The target is an archaeal PUA domain-containing protein.

Target sequence: MSAKRRYPLRDSTVREIIKELSPKFGDKIKDIFGKLVEIAELENGAEVIISDGEPILVRTEEEIFPLIPAARSLPLKRVTIDMGAVGPITDGADVMAPGVVDANEEIAPGEIVGIEDERHHKLLALGIALREGSSLPGERGKAIKNLHHVGDEFWDLLKIL

Starting nanobody, numbered sequentially along the chain: QVQLVESGGGLVQAGGSLRLSCAASGFISSLTETYWYRQAPGKEREWVAAISRLGSFERYADSVKGRFTISRDNAKNTVYLQMNSLKPEDTAVYYCNVDDDGLFGGAISYWGQGTQVTVSA

Computed backbone of the complex, before any changes:
């Protein structure tokens, strides 16, 4: 996976992106944008936003979301998974309700959330909540759709850009 | 290479305060977090707090919320943990940790040697 084109964005375009993202990620989204903001157009049609040499965001046809390093600086609501769920999640599996140890109760269905492990509380994945926060722990069923995780194709972009 | 050095530990009476420092040398990505963990004798290491290097996004374990404050000084490449209203249960070796998961494809985890905090009754 390589970039077809990579070029700087105008300040006005950066401001428009920040405005688009603020409803989803809060006003702190502006803090992940540095002095030089670039865009890389990938062969698969996805776009990567790069700030001061660091990839921070991916835009696909369906979603725009932060890459995990940048997501650490955002006030995403978090869901804590047990250590047994870490392997499957880093292999791309959705989070099942039995694997959820704790969740922010204010999470809404459809919200992009951070997924962290219960031992070290490190961000391992981003996902789309399929239930409200109080219902994420449970005995059965999918709780969170896996959107982006350490070790996925987007994670690999961090190595080559 | 990143090296982390914790300092500021010591002996303090219950109800007292300490400020720990985690000084880093070497390059640290602007997109990482700095973590504090602690380990009491006979217990597993537990997470205490984290702070993003960008912005002011701070997280705390429930056991320390309202008593501990994490902060940073990026110019000095240092993260602080202000610990107030200390309890004997806070007695532990405190470690700072930084992951560097940018350029080399896998997370590289840097740990300091730790600083002892002892809270007497």

All structures here are modeled, and every effect on binding is a prediction drawn from them, not a measurement.

The first round combines F57V in the binder's CDR2 with D99F and D101H in CDR3. Predicted binding is greatly reduced, and the starting design remains the incumbent. Originally, F57 rests against target L74 and P75, D99 forms a salt bridge with target K122, and D101 pairs with target R72 while touching W155. The variant cannot be placed reliably. Removing both acidic partners is a plausible cause, but the three effects cannot be separated.

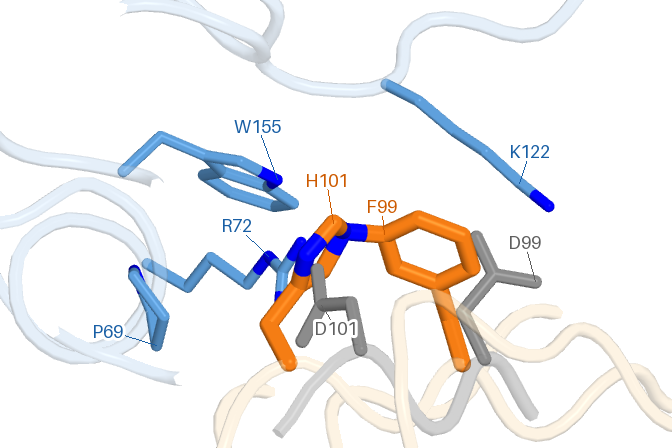
D101H and D99F near target P69, R72, K122 and W155, with the variant overlaid on the earlier pose, old side chains gray, new ones orange and target residues blue. Throughout, dashed lines are the polar contacts of just the one model drawn; a bond that most other predictions lack is treated as absent in the text.

Round 2 introduces F57L, G102R and A107P. The variant is predicted to bind better and becomes the incumbent. L57 keeps the contacts with target L74 and P75 and adds S73. R102 only grazes target K159, much as the glycine grazed L158. P107 settles against target V150 and W155, where alanine had no stable contact. Binder D101, L103 and F104 also gain contacts with target P69, W155 and D156, respectively. Better seating of CDR3 may explain the gain, though no single replacement can be credited.

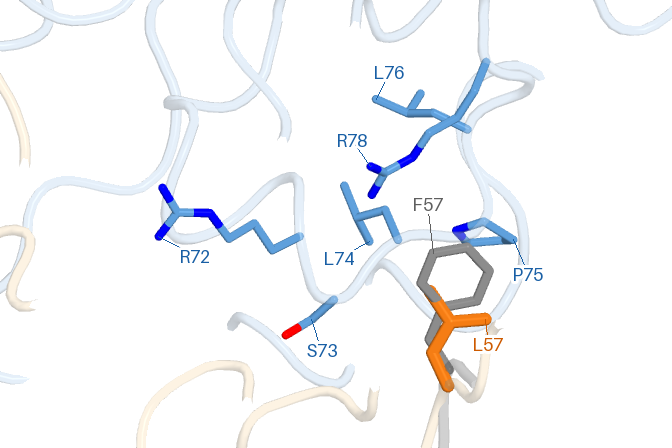
F57L beside target S73, L74 and P75.

Round 3 tests F104G in CDR3, which is inferior by the score and is discarded. The phenylalanine lies against D156, K159 and I160 on a target helix, whereas glycine only brushes K159. The backbone hydrogen bond from binder L103 to target W155 is lost, as is the salt bridge from binder E44 to target R119. A substantial side chain probably helps hold the loop against this helix.

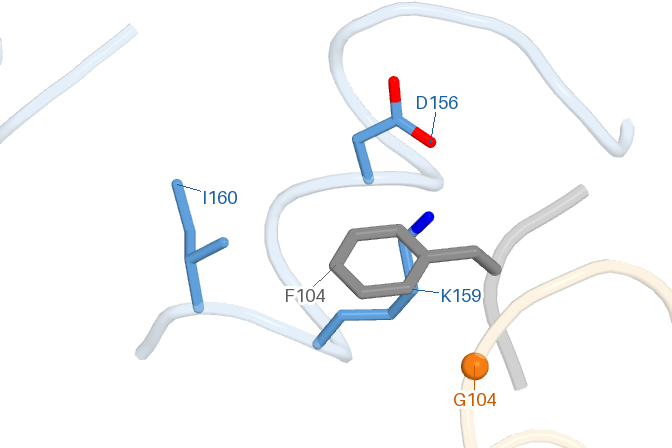
F104G with target D156, K159 and I160.

In round 4, the neighboring replacement G105A reduces predicted binding, so the glycine stays. Its backbone hydrogen bond to target D156 gives way to marginal contacts with target V150, G151, W155 and K159, and binder E44 again loses its salt bridge. The added methyl group may shift the loop in this particular design.

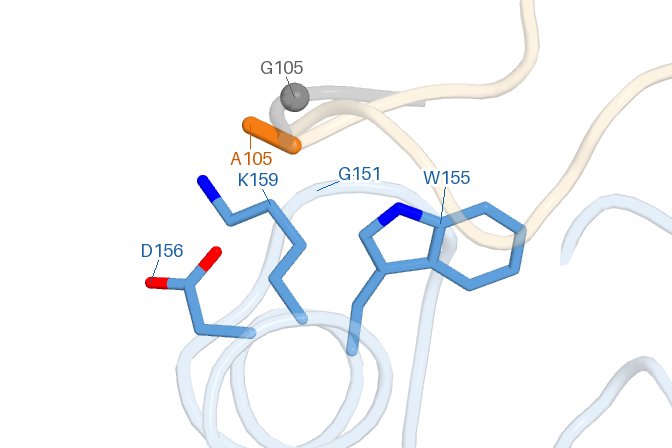
G105A among target G151, W155, D156 and K159.

Round 5 joins E33Q in CDR1 with D101S and G106A in CDR3. The set is predicted to destabilize the complex severely and is dropped. In the incumbent, E33 and D101 both form salt bridges with target R72, and D101 also touches P69 and W155. G106 makes only slight contact with target G151 and W155. No dependable pose emerges for the variant. Leaving R72 without either acid is a likely explanation, although G106A may contribute.

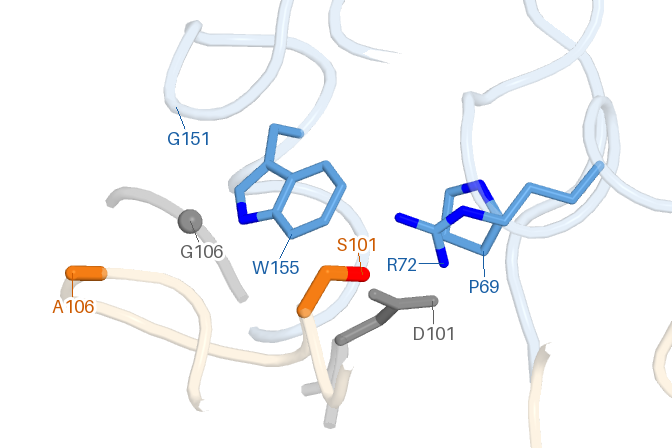
D101S and G106A near target P69, R72, G151 and W155, with the variant overlaid on the earlier pose.

Round 6 makes the CDR3 replacement L103F. Predicted binding is improved, and this design takes over as the incumbent. Both residues hydrogen-bond to target W155 through their backbone, and the ring adds no stable contact, so the contacts do not explain the gain. The salt bridge between binder E44 and target R119 disappears here too, suggesting that it is dispensable.

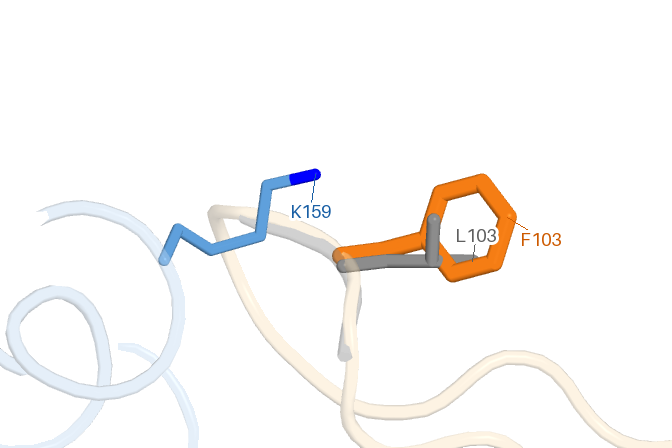
L103F near target K159.

With P107I, the round 7 variant is predicted to bind far worse, and proline is retained. Isoleucine touches the same target residues, V150 and W155, but binder D101 loses contact with target P69, and binder W111 with target H120. Since hydrophobic contact persists at position 107, proline's contribution may lie in restraining the backbone of CDR3.

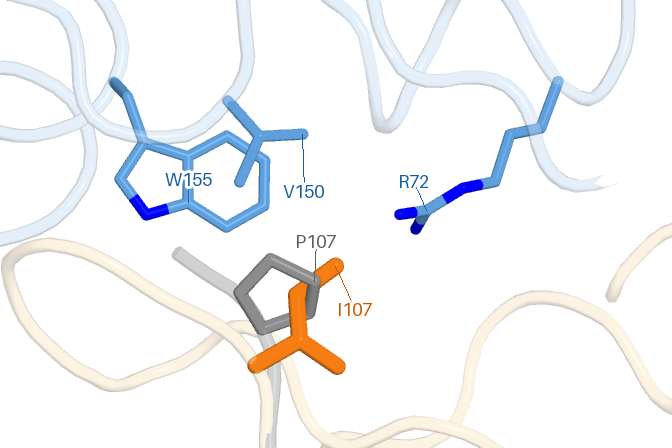
P107I with target R72, V150 and W155.

Round 8 brings S30R into CDR1. It is superior by the score and is carried forward. Serine has no lasting contact, while the longer arginine hydrogen-bonds to target S51 and the backbone of target I32. Nearby, binder S29 gains a hydrogen bond to target E54, and binder L31 gains contact with E54 and P69. Binder S56 and W111 lose contact with target K28 and H120, respectively. Arginine's reach and hydrogen-bond donors appear to suit this polar patch.

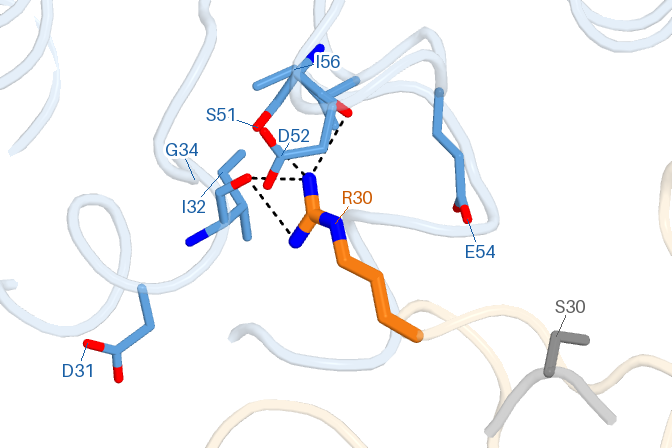
S30R near target I32, S51 and E54, with the old binder overlaid on the new pose.

Round 9 examines R59N in CDR2, which is predicted to destabilize the complex and is not kept. The arginine forms a salt bridge with target E116, hydrogen-bonds to the backbone of target H121, and lies against target R78 despite their like charges. Asparagine instead touches target R72 and hydrogen-bonds to S73, and the binder adopts a different pose. The long, charged side chain thus seems to help set the binder's orientation.

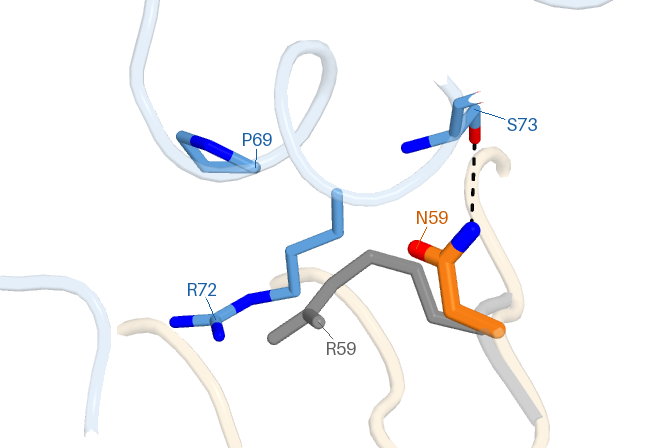
R59N near target P69, R72 and S73, with the old binder overlaid on the new pose.

R30Q follows in round 10. Predicted binding is reduced, and arginine stays. Glutamine keeps neither hydrogen bond, to target I32 or S51. Binder S29, L31 and L54 lose contacts with target E54, A70 and I32, respectively, while binder D101 gains a backbone hydrogen bond to target K159. Taken with the original serine, this suggests that polarity alone is insufficient and that arginine's length or charge matters.

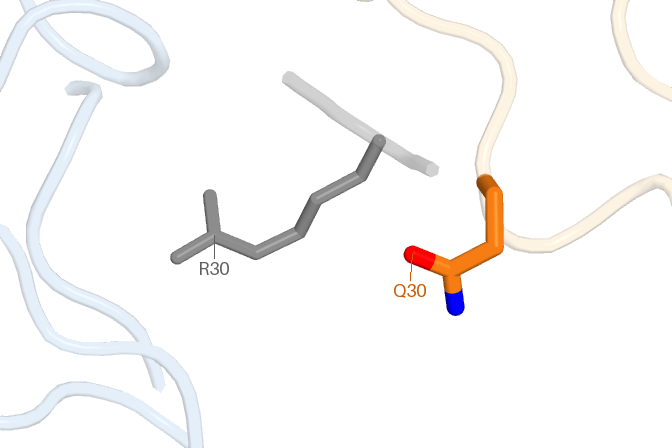
R30Q, with the old binder overlaid on the new pose and no target residue close enough to draw.

Round 11 combines L31F, L54K and G106S, one in each CDR. The variant is far inferior by the score, and the incumbent stands. F31 keeps the leucine's contacts with target E54, P69 and A70 and adds I32 and I56. Binder L54 sits against target D31, I32 and S73, but K54 makes only a hydrogen bond to the D31 backbone. S106 loses the glycine's faint contacts. Binder R30 and L57 gain contacts, while S29, F103 and F104 lose some. The lost packing at position 54 may matter, but no replacement is isolated.

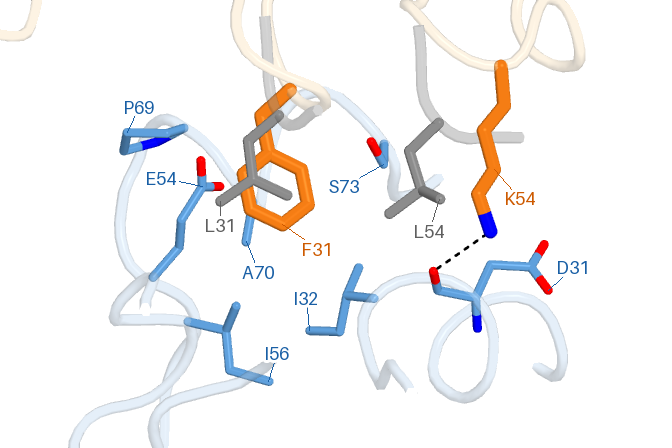
L31F and L54K with target D31, I32, E54, I56, P69, A70 and S73.

In round 12, the CDR1 replacement S29W sharply reduces predicted binding and is rejected. Serine hydrogen-bonds to target E54, whereas tryptophan finds no stable partner. Binder R30 loses both hydrogen bonds and binder L31 loses contact with E54, which now forms a salt bridge with binder R53. The bulky ring probably displaces this stretch of CDR1.

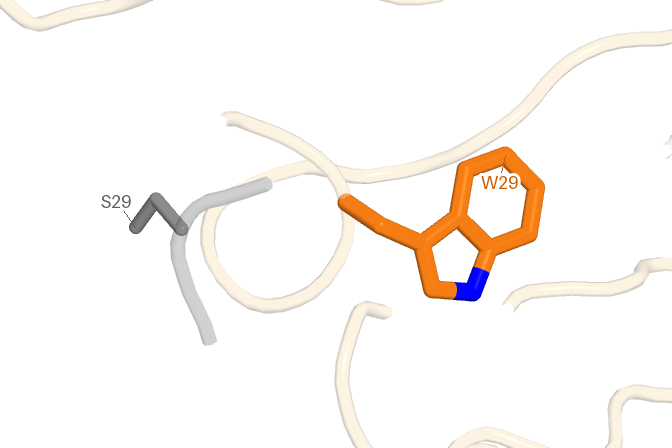
S29W, with the old binder overlaid on the new pose and no target residue near enough to show.

Round 13 repeats G105A, now in a design carrying F103 and R30. Predicted binding is essentially unchanged, and the incumbent keeps its glycine. As before, the backbone hydrogen bond to target D156 is exchanged for glancing contacts, here with V150, G151, W155 and D156. The cost of alanine therefore appears to depend on the rest of the design, and that bond is not always needed.

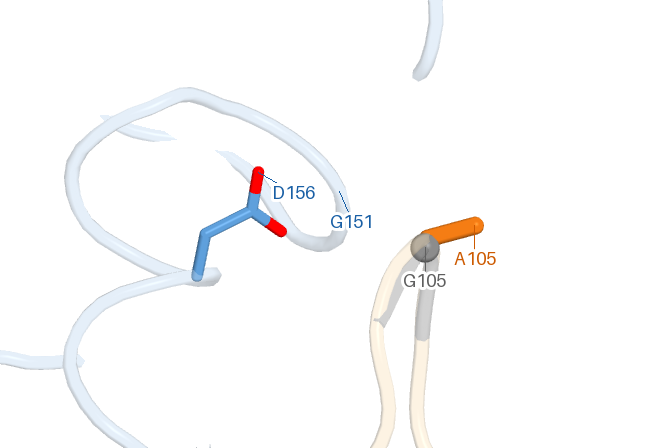
G105A beside target G151 and D156.

The round 14 variant, D99E in CDR3, is predicted to bind worse and is set aside. Glutamate preserves the aspartate's packing and salt bridge with target K122 and adds a salt bridge to target R72. These contacts do not account for the decline, although the longer side chain may fit less comfortably or cost more to immobilize.

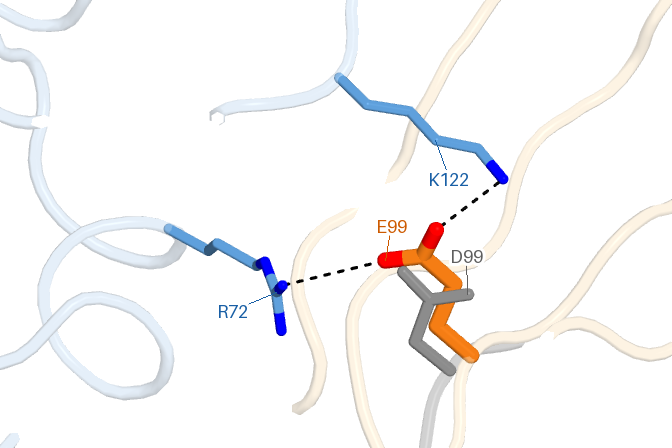
D99E with target R72 and K122.

Round 15 places G55N in CDR2. The replacement is predicted to stabilize the complex, giving a new incumbent. Glycine merely skims target K28. Asparagine rests against target D31 and S73 and hydrogen-bonds to D31 and the S73 backbone. Its short amide appears well suited to bridging these two helical parts of the target.

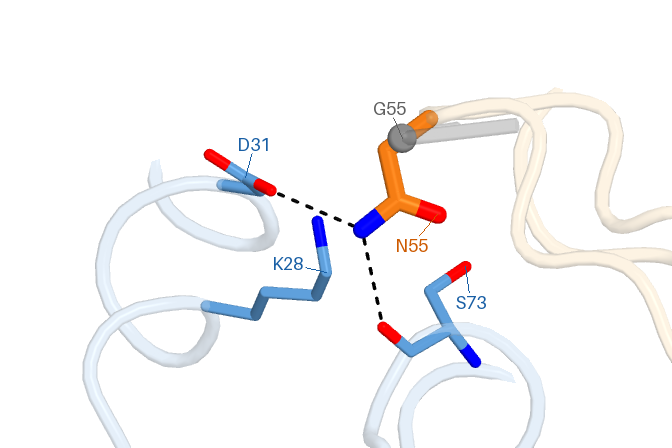
G55N among target K28, D31 and S73.

L31I, in round 16, leaves predicted binding about the same and is not adopted. Leucine touches target E54, P69 and A70, but isoleucine makes no persistent contact. Binder S29 and R30 also lose their hydrogen bonds to target E54 and S51, while binder T32 gains one to target R72. The even outcome is hard to explain from these contacts and suggests that CDR1 has more than one workable arrangement.

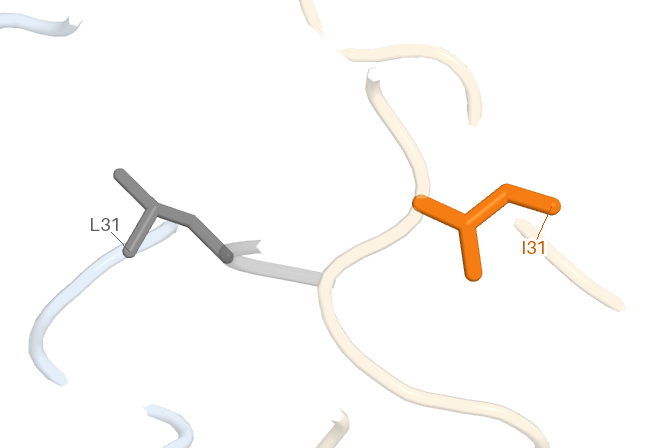
L31I, with the old binder overlaid on the new pose and no target residue within drawing distance.

Round 17 tries F104M, which is roughly equal by the score, so phenylalanine remains. Methionine keeps the contacts with target D156 and K159 but not I160, and binder L31 gains a backbone hydrogen bond to target R72. Together with the glycine result, this suggests that the position needs hydrophobic bulk, though not necessarily a ring.

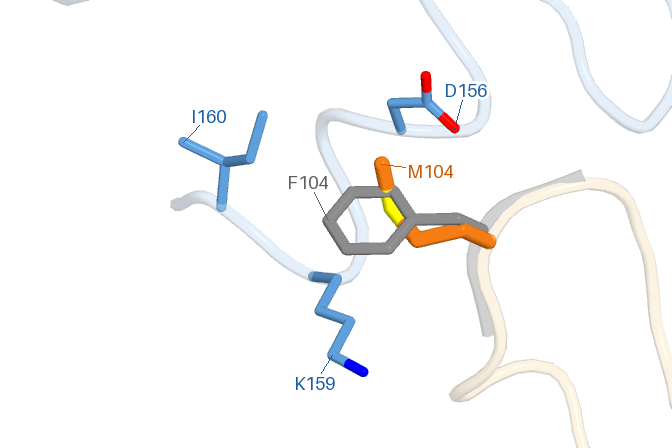
F104M against target D156, K159 and I160.

In round 18, Y35L in CDR1 makes little difference to predicted binding, and the incumbent is retained. Leucine lies against target K122 as tyrosine does. Binder L31 and R102 gain backbone hydrogen bonds to target R72 and K159, respectively, and binder E44 loses its salt bridge. Nonpolar contact with the lysine's hydrocarbon chain seems sufficient here.

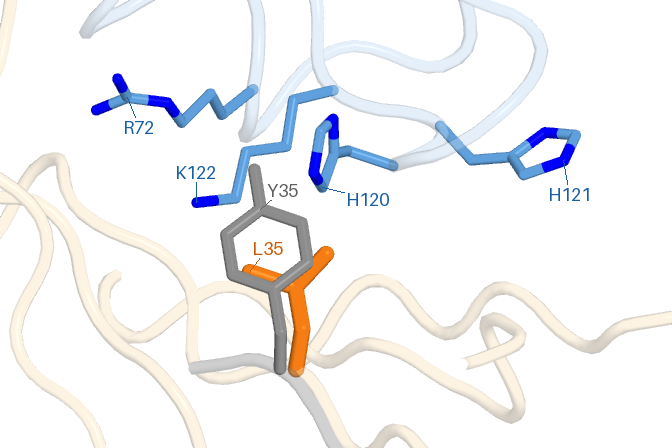
Y35L near target R72, H120, H121 and K122.

The best design overall comes from round 15 and carries S30R, G55N, F57L, G102R, L103F and A107P. It is predicted to bind far better than the starting nanobody, and its interface is modeled with confidence.

Final sequence: QVQLVESGGGLVQAGGSLRLSCAASGFISRLTETYWYRQAPGKEREWVAAISRLNSLERYADSVKGRFTISRDNAKNTVYLQMNSLKPEDTAVYYCNVDDDRFFGGPISYWGQGTQVTVSA

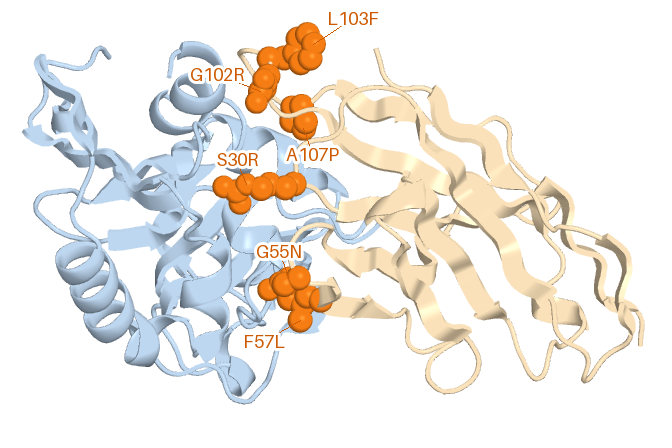
The whole final complex, with the target pale blue, the binder pale orange and side chains that differ from the start as orange spheres.

The predictions favor a binder that meets the target's charges with side chains of the right length. Target K122 pairs with binder D99, where aspartate is preferred to glutamate, and target E116 pairs with binder R59. Acids at binder 33 and 101 face target R72, although they were replaced only in combinations. Framework residues Y37 and W47 cover target H120 and H121 but were never varied.

Along the target surface from V150 to I160, the models favor a CDR3 with proline at 107, a large hydrophobic residue at 104 and phenylalanine over leucine at 103. Around target D31, I32 and S73 to P75, they favor asparagine at binder 55, flanked by leucines at 54 and 57 whose individual contributions remain untested. Near target S51 and E54, they favor arginine at binder 30 and a small residue such as serine at 29, while positions 31 and 35 tolerate some hydrophobic exchange.

The changes to avoid, on these predictions, are tryptophan at binder 29, shorter neutral residues at 30 or 59, glycine at 104, isoleucine at 107, and combinations that remove the acids facing target R72 and K122. Alanine at binder 105 offers no predicted benefit, and an added salt bridge or hydrophobic contact does not by itself mean better predicted binding.